# Side-chain swaps in an antibody Fv against mitochondrial zinc maintenance protein 1

The target was mitochondrial zinc maintenance protein 1 from the rust fungi (Pucciniales), or possibly one domain of it. Its site was mostly helical, combining an N-terminal stretch with a longer stretch of mixed charged and hydrophobic residues.

Target sequence: MTRSGILRHQAVKVYKQLIRLSDHYPDPSYNLAGKTRECFRSTMSRLEGIQDGTLREEELAKSISKAIFIRKEVEALIFLSRYRELKRRYGDTRHSPN

Starting Fv: VH: EVQLVESGGGLVQPGGSLRLSCAASEFTFSDSQMSWVRQAPGKGLEWVSVIYLFGFIAYADSVKGRFTISRDNSKNTLYLQMNSLRAEDTGVYYCARDDGENVGYWGQGTLVTVSS VL: DIQMTQSPSSLSASVGDRVTITCQASQDIDTDLNWYQQKPGKAPKLLIFDATILQTGVPSRFSASGSGTDFTFTISSLQPEDIATYYCHQDRSLPWTFGQGTRLEIK

The two are predicted to dock like this:
Amino acid sequence: MTRSGILRHQAVKVYKQLIRLSDHYPDPSYNLAGKTRECFRSTMSRLEGIQDGTLREEELAKSISKAIFIRKEVEALIFLSRYRELKRRYGDTRHSPN
Amino acid sequence: EVQLVESGGGLVQPGGSLRLSCAASEFTFSDSQMSWVRQAPGKGLEWVSVIYLFGFIAYADSVKGRFTISRDNSKNTLYLQMNSLRAEDTGVYYCARDDGENVGYWGQGTLVTVSS
Amino acid sequence: DIQMTQSPSSLSASVGDRVTITCQASQDIDTDLNWYQQKPGKAPKLLIFDATILQTGVPSRFSASGSGTDFTFTISSLQPEDIATYYCHQDRSLPWTFGQGTRLEIK
Repeated sequence: MTRSGILRHQAVKVYKQLIRLSDHYPDPSYNLAGKTRECFRSTMSRLEGIQDGTLREEELAKSISKAIFIRKEVEALIFLSRYRELKRRYGDTRHSPN
Repeated sequence: EVQLVESGGGLVQPGGSLRLSCAASEFTFSDSQMSWVRQAPGKGLEWVSVIYLFGFIAYADSVKGRFTISRDNSKNTLYLQMNSLRAEDTGVYYCARDDGENVGYWGQGTLVTVSS
Repeated sequence: DIQMTQSPSSLSASVGDRVTITCQASQDIDTDLNWYQQKPGKAPKLLIFDATILQTGVPSRFSASGSGTDFTFTISSLQPEDIATYYCHQDRSLPWTFGQGTRLEIK
């Protein structure tokens, strides 16, 4: 698989991961799925405008890195939300946020 | 280029305390996940603590209850308060930053030596 | 906790050689695996993130593959400046963990 093919595969993978996580996002008024879809389309459109193939690949890799960062932040927030709910129902655990 | 500069290391006796600082330049500090990683002399890397963008904090079991990570966004500075230090806490302490665009940026480290 | 086991612990190779380092996770970490290079007296430098993606500015002689539990890091043609210790690092699940490192030397 070419480097460009690898990068496109990973971009789609992290996008799908974020869409799946959106069902568990603690703030129901925040449309994580919609924002993710918009960001993905916007990013791909911007990258299509870059004529230099090497630069385009670098920008795609940076975009993937940012998406992975966001995914991990969302995962931790979902974990914290579940921890706080469990603590409220069942008392203290060693997974306290501080 | 993003620069992270650690300070506050030194020689301390077991049971003592140190406060490490990590000063940041050229970025929006408040948009960054920040962490501490340490390395004992001649040994590998060990994650110590992380503070997430939304304020979630986690610690390695070996330091939980003794170390406290914090950040001051007005000063672009990350801190690690280390209490009840032990010999096994000896090592170089690196701060690391991740904001999705500047991944894998580490400072040069500050040495902590815990010795009688 | 997820244990990361690197192999080999050290290796010696000549300039121009193909070098391969492996890393095994004790649990499925998908592609949440990073490769770092650390030169003596310096902070670690990220080379590869998400199992396969080269960090900006990293030479194309570096590559990596894998998913799940088995990961491979390759230098296609070893250069003198590649003398370092290499670490794999999982960031799937807290506590984040590193392999024990692989010290690479030039013959």

Structures and binding outcomes alike came from a predictive model, and none was measured. Binder residues are labelled HC (heavy chain) or LC (light chain) and numbered sequentially along each chain. Each step was built on and compared with the reference, the best design up to that point.

## The LC loops and CDR-H2

The first swap, LC D30T, gave a poorer predicted binder. In CDR-L1, the aspartate had formed a salt bridge with target K13 and a hydrogen bond to target Q17. The variant could not be placed reliably, but losing the negative charge was a plausible cause.

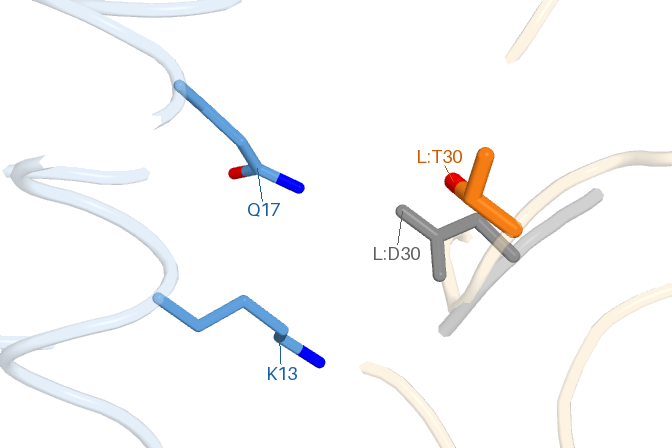
LC D30T beside target K13 and Q17, with the old side chain gray, the new one orange and target residues blue. Dashes in these pictures mark polar contacts in a single prediction; the text follows the consensus of the predictions, so the two can differ.

HC Y52N with LC T52Y also made a poorer predicted binder. The CDR-H2 tyrosine had rested against target E73 and A76, while the CDR-L2 threonine had grazed target I6 and Q10. The new binding geometry was uncertain, and neither swap could be blamed alone.

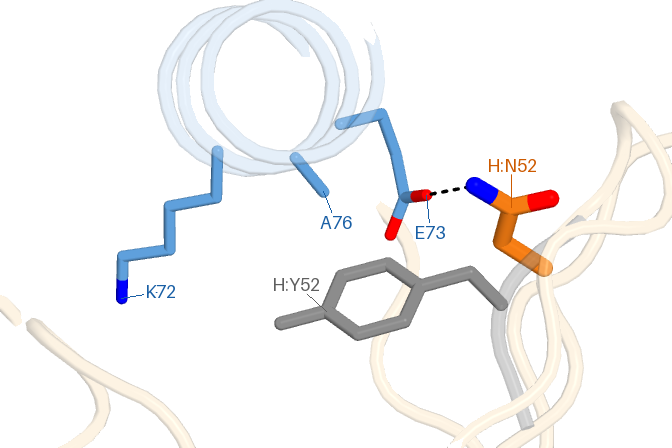
HC Y52N with target K72, E73 and A76.

LC T52V produced a far better predicted binder, which became the reference. Valine replaced threonine's hydroxyl with a methyl group and packed against target I6 and Q10, suggesting that this spot suited a small nonpolar side chain. Elsewhere, LC D50 gained a hydrogen bond to target Q10, and HC F56 lost its packing against target P97.

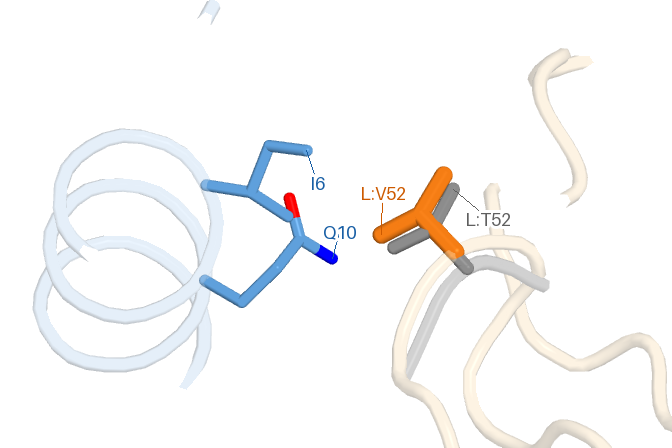
LC T52V with target I6 and Q10.

## The HC loops around target F69

Combining HC L53F and HC V103I gave a far poorer predicted binder. In CDR-H2, leucine had contacted target F69 and E73, whereas phenylalanine kept only the latter, and HC Q33 lost its hydrogen bond to that glutamate. HC residue 103, in CDR-H3, brushed target S65 in both forms. The larger ring may have disturbed the fit, although it was not tested alone.

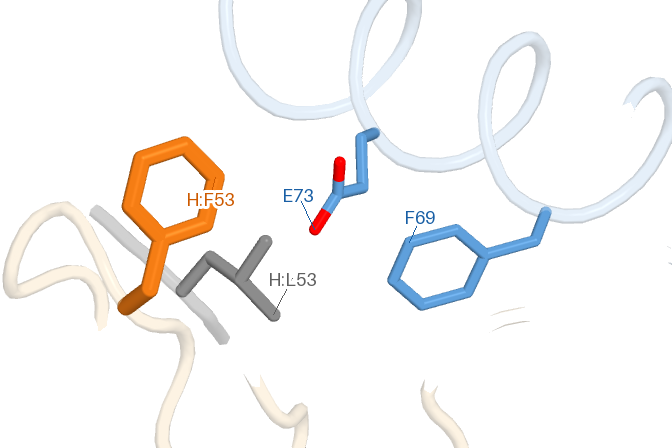
HC L53F with target F69 and E73.

With HC G100E, the Fv was a much poorer predicted binder. The backbone of this CDR-H3 glycine had hydrogen-bonded to target S65 and to the backbone of target K66. No dependable complex emerged, perhaps because so close an approach left little room for glutamate.

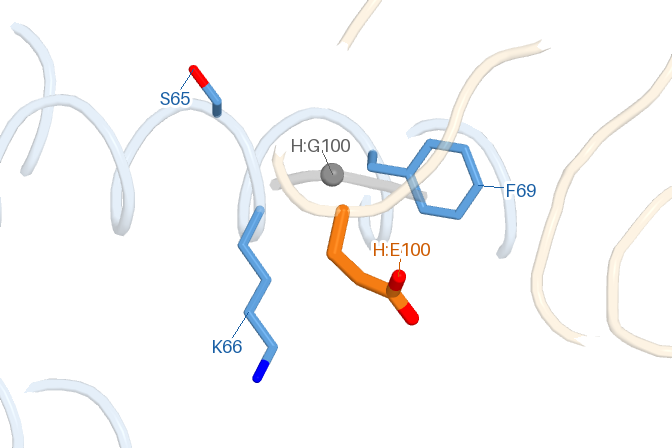
HC G100E with target S65, K66 and F69.

The next step, HC G100R with LC I53Y, likewise yielded a far poorer predicted binder. The swaps put at risk both the glycine's backbone bonds and the CDR-L2 isoleucine's packing against target L7, Q10 and I64. The new contacts were unresolved, but setbacks with both charges at HC position 100 were consistent with a size limit.

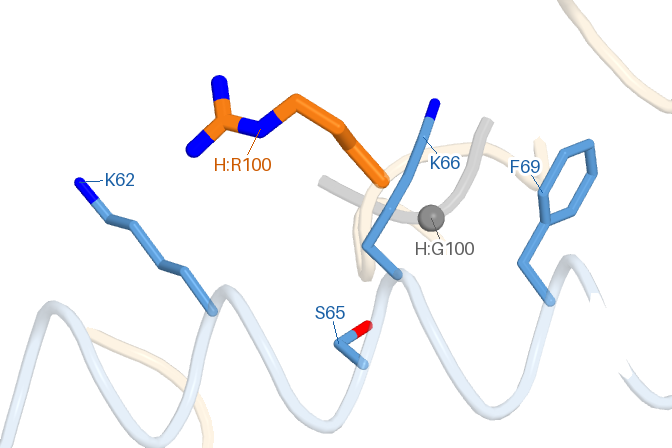
HC G100R, overlaid on the reference pose, with target K62, S65, K66 and F69.

HC D31S together with HC G100A made a better predicted binder, and both were carried forward. Alanine packed against target K66 in place of the glycine's backbone bonds, and HC D99 also lost a backbone hydrogen bond to that lysine. In CDR-H1, serine only skimmed target F69, as aspartate had. A methyl group may have fitted where longer side chains could not, though removing the CDR-H1 charge could also have helped.

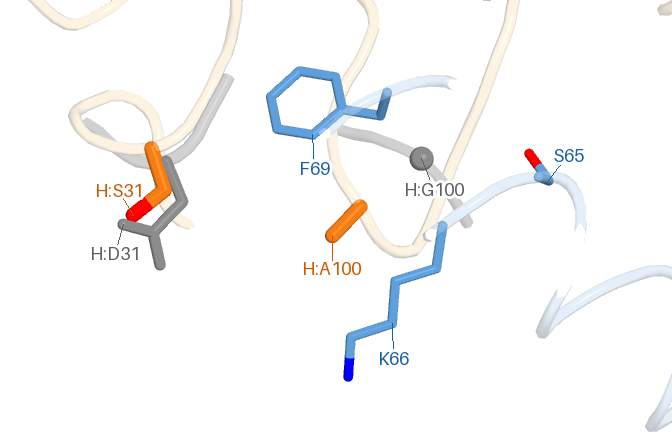
HC G100A and HC D31S with target S65, K66 and F69.

## The charged face and its borders

LC D30Q plus LC D32Y resulted in a far poorer predicted binder. Glutamine kept only a faint contact with target Q17. Tyrosine packed and hydrogen-bonded with target R71 and E75, replacing salt bridges to target R71 and K72. Among other shifts, LC T31 and LC D91 lost hydrogen bonds, while HC D98 and LC D50 gained salt bridges. These gains apparently did not make up for removing two CDR-L1 carboxylates from a basic surface.

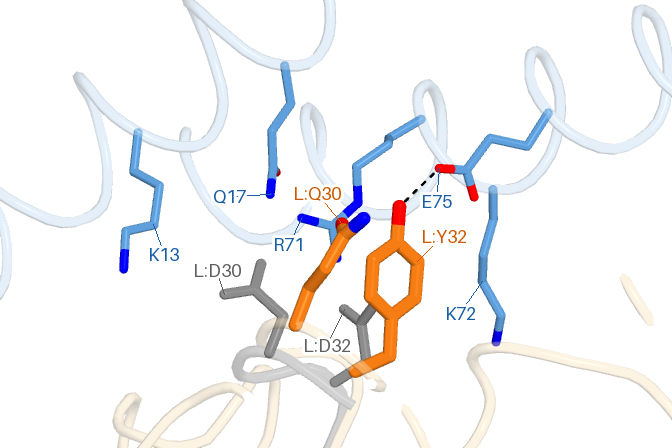
LC D32Y and LC D30Q with target K13, Q17, R71, K72 and E75.

On its own, HC Y52I gave a much poorer predicted binder, with no trustworthy placement. The branched isoleucine probably could not reproduce the broad, flat surface that tyrosine had laid against target E73 and A76.

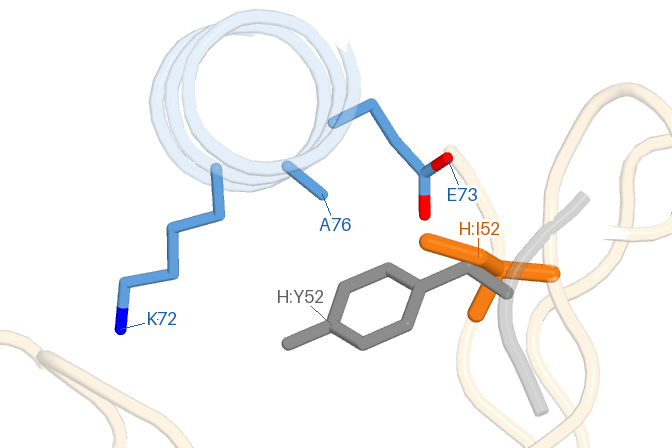
HC Y52I with target K72, E73 and A76.

Pairing LC D30S with LC V52I led to a far poorer predicted binder. Serine hydrogen-bonded to target K13 but lacked the salt bridge and the bond to target Q17. Isoleucine met target I6 and Q10 as valine had, and LC D50 gained a backbone hydrogen bond to target Q10. The lost charge seemed the likelier cause, though the added bulk could not be excluded.

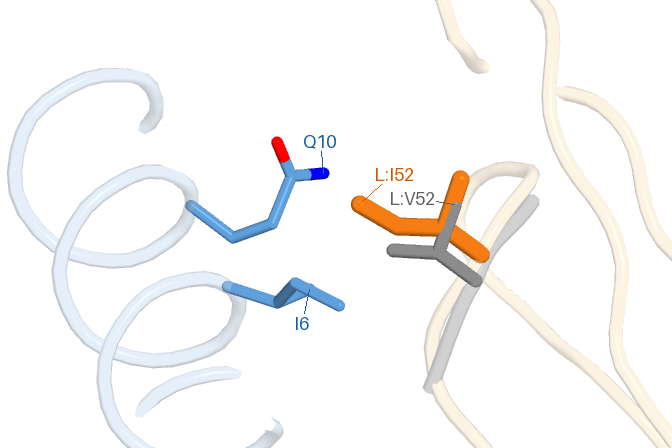
LC V52I with target I6 and Q10.

## CDR-H2 and the target's C-terminal region

HC F56K with LC R92G was about as good a predicted binder as the reference, which was retained. Phenylalanine had lain against target F79 and L80; lysine kept the latter contact but approached the like-charged target R84. In CDR-L3, glycine removed a positive charge near target R71. HC F54 also gained packing against target E73, so gains and losses may have cancelled.

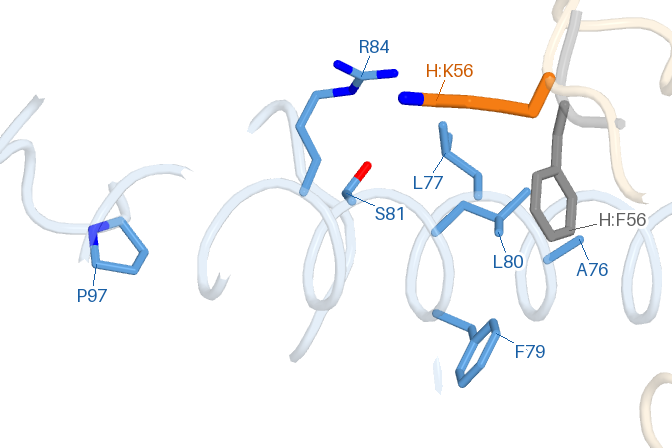
HC F56K with nearby target residues, including F79, L80 and R84.

The swap HC G55N made the Fv a poorer predicted binder. Neither residue touched the target consistently, so contacts did not explain the result. Glycine may have allowed a favorable turn in CDR-H2.

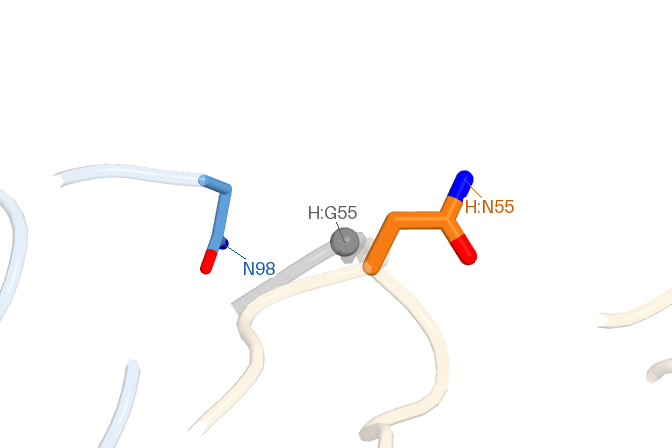
HC G55N with target N98.

When HC G55D was combined with HC I57F, the result was a far poorer predicted binder whose position could not be established. Of the original pair, only the isoleucine had made even a light contact, with target N98. An altered loop shape was again a possible explanation.

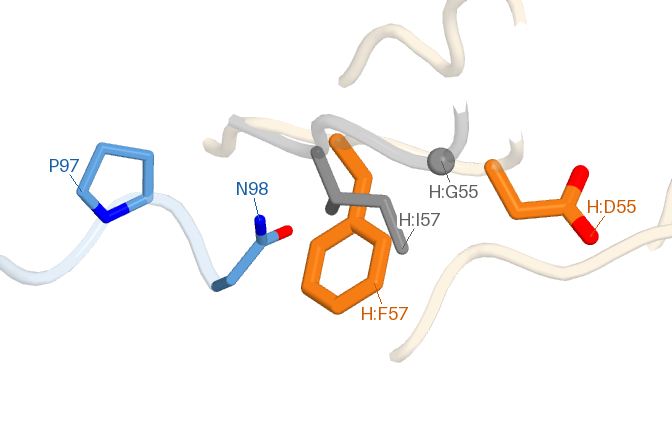
HC I57F and HC G55D, overlaid on the reference pose, with target P97 and N98.

HC F56D and LC F49W together gave a much poorer predicted binder. The HC phenylalanine had covered target F79 and L80, and the LC framework phenylalanine had met target S65 and I68. Without a reliable complex, charge on a hydrophobic patch and crowding by tryptophan both remained possible causes.

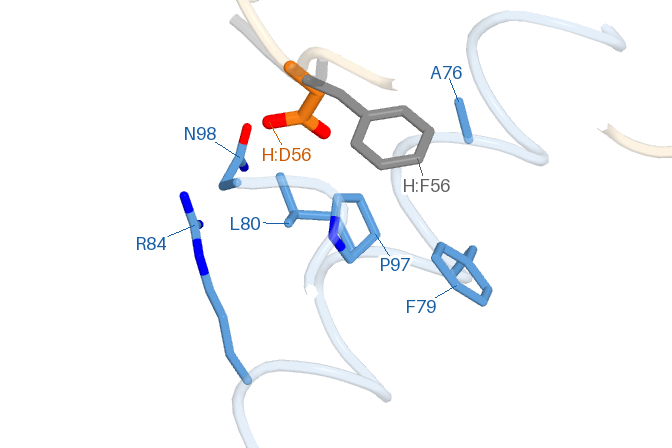
HC F56D, overlaid on the reference pose, with target residues including F79, L80 and R84.

## CDR-H1 and the LC loops

LC D30Y was a far poorer predicted binder, and its contacts could not be assigned. Tyrosine had no charge with which to replace the salt bridge to target K13, and its bulk may have added to the cost.

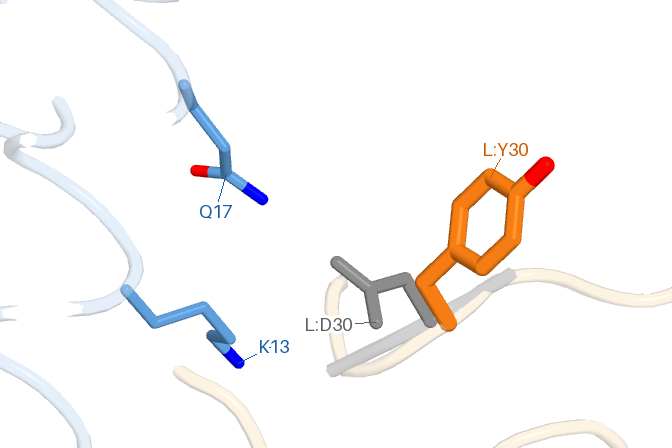
LC D30Y with target K13 and Q17.

HC Q33K gave a better predicted binder and was adopted into the reference. This CDR-H1 position exchanged a hydrogen bond to target E73 for packing against target F69. Lysine's methylene chain plausibly suited the aromatic ring. Attraction to target E73 may also have helped, although no salt bridge was seen.

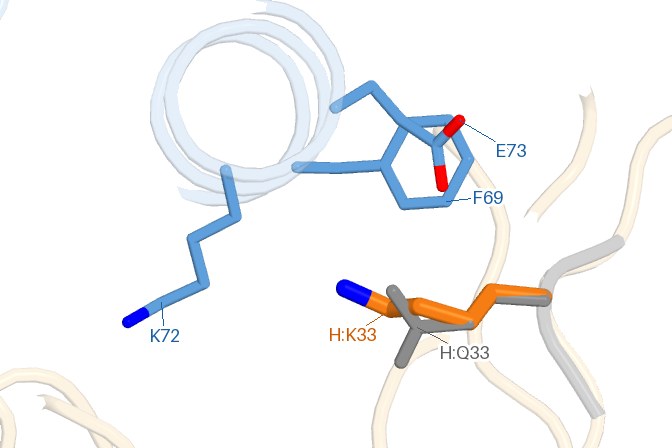
HC Q33K with target F69, K72 and E73.

With LC L54I, the Fv was a roughly equal predicted binder, and the swap was not kept. Both isomers only grazed target R3 from CDR-L2, so their different branching probably mattered little.

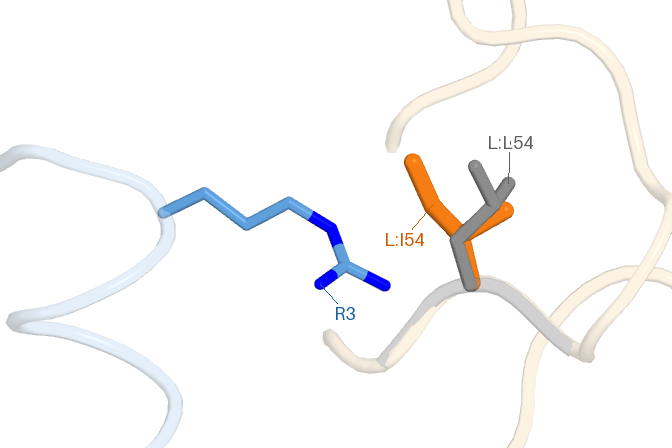
LC L54I with target R3.

LC T31Y produced a poorer predicted binder. The CDR-L1 threonine had hydrogen-bonded to target K13; tyrosine instead bonded to target H9 and packed against target H9, Q10 and K13. The HC gained contacts, including a salt bridge from HC E101 to target K66. However, LC F49 lost its packing against target I68 and LC D50 its bond to target Q10, suggesting that the ring displaced useful contacts.

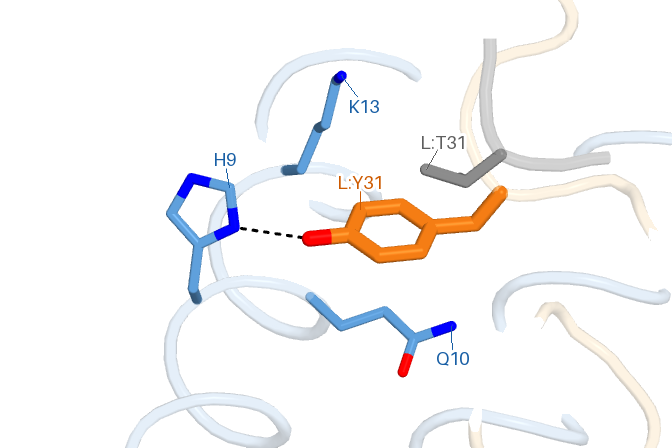
LC T31Y with target H9, Q10 and K13.

## The whole interface

The best design carried HC D31S, HC Q33K, HC G100A and LC T52V. It was a far better predicted binder than the starting Fv, with a confidently modelled interface.

Final Fv: VH: EVQLVESGGGLVQPGGSLRLSCAASEFTFSSSKMSWVRQAPGKGLEWVSVIYLFGFIAYADSVKGRFTISRDNSKNTLYLQMNSLRAEDTGVYYCARDDAENVGYWGQGTLVTVSS VL: DIQMTQSPSSLSASVGDRVTITCQASQDIDTDLNWYQQKPGKAPKLLIFDAVILQTGVPSRFSASGSGTDFTFTISSLQPEDIATYYCHQDRSLPWTFGQGTRLEIK

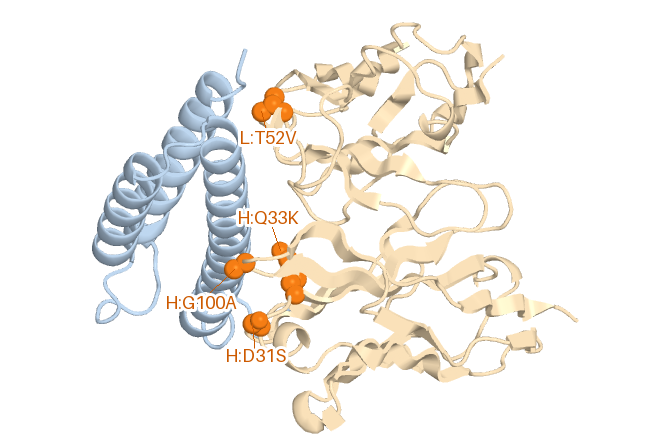
The final complex, with the target pale blue, the binder pale orange and side chains that differ from the start as orange spheres.

On the LC, the predictions favored acidic side chains facing the target's basic ones: LC D30 at target K13, LC D32 at target R71 and K72, and the untested LC D91 at target K72. Every variant lacking LC D30 was a poorer predicted binder. Nearby, they favored the small polar LC T31 and the compact nonpolar LC V52, while LC F49 and LC I53 supplied further packing.

On the HC, they favored an aromatic ring at position 52, lysine at 33 against target F69, glycine at 55 and a small residue at 100, where alanine was tested only alongside HC D31S. The hydrophobic HC L53, F54 and F56 lined the target helix from E73 to L80, although lysine at HC position 56 was tolerated together with LC R92G.

The predictions disfavored removing the CDR-L1 charges, replacing HC Y52 or HC G55, and placing large side chains at HC position 100 or LC position 31. New contacts alone did not ensure a better predicted binder when established ones were lost.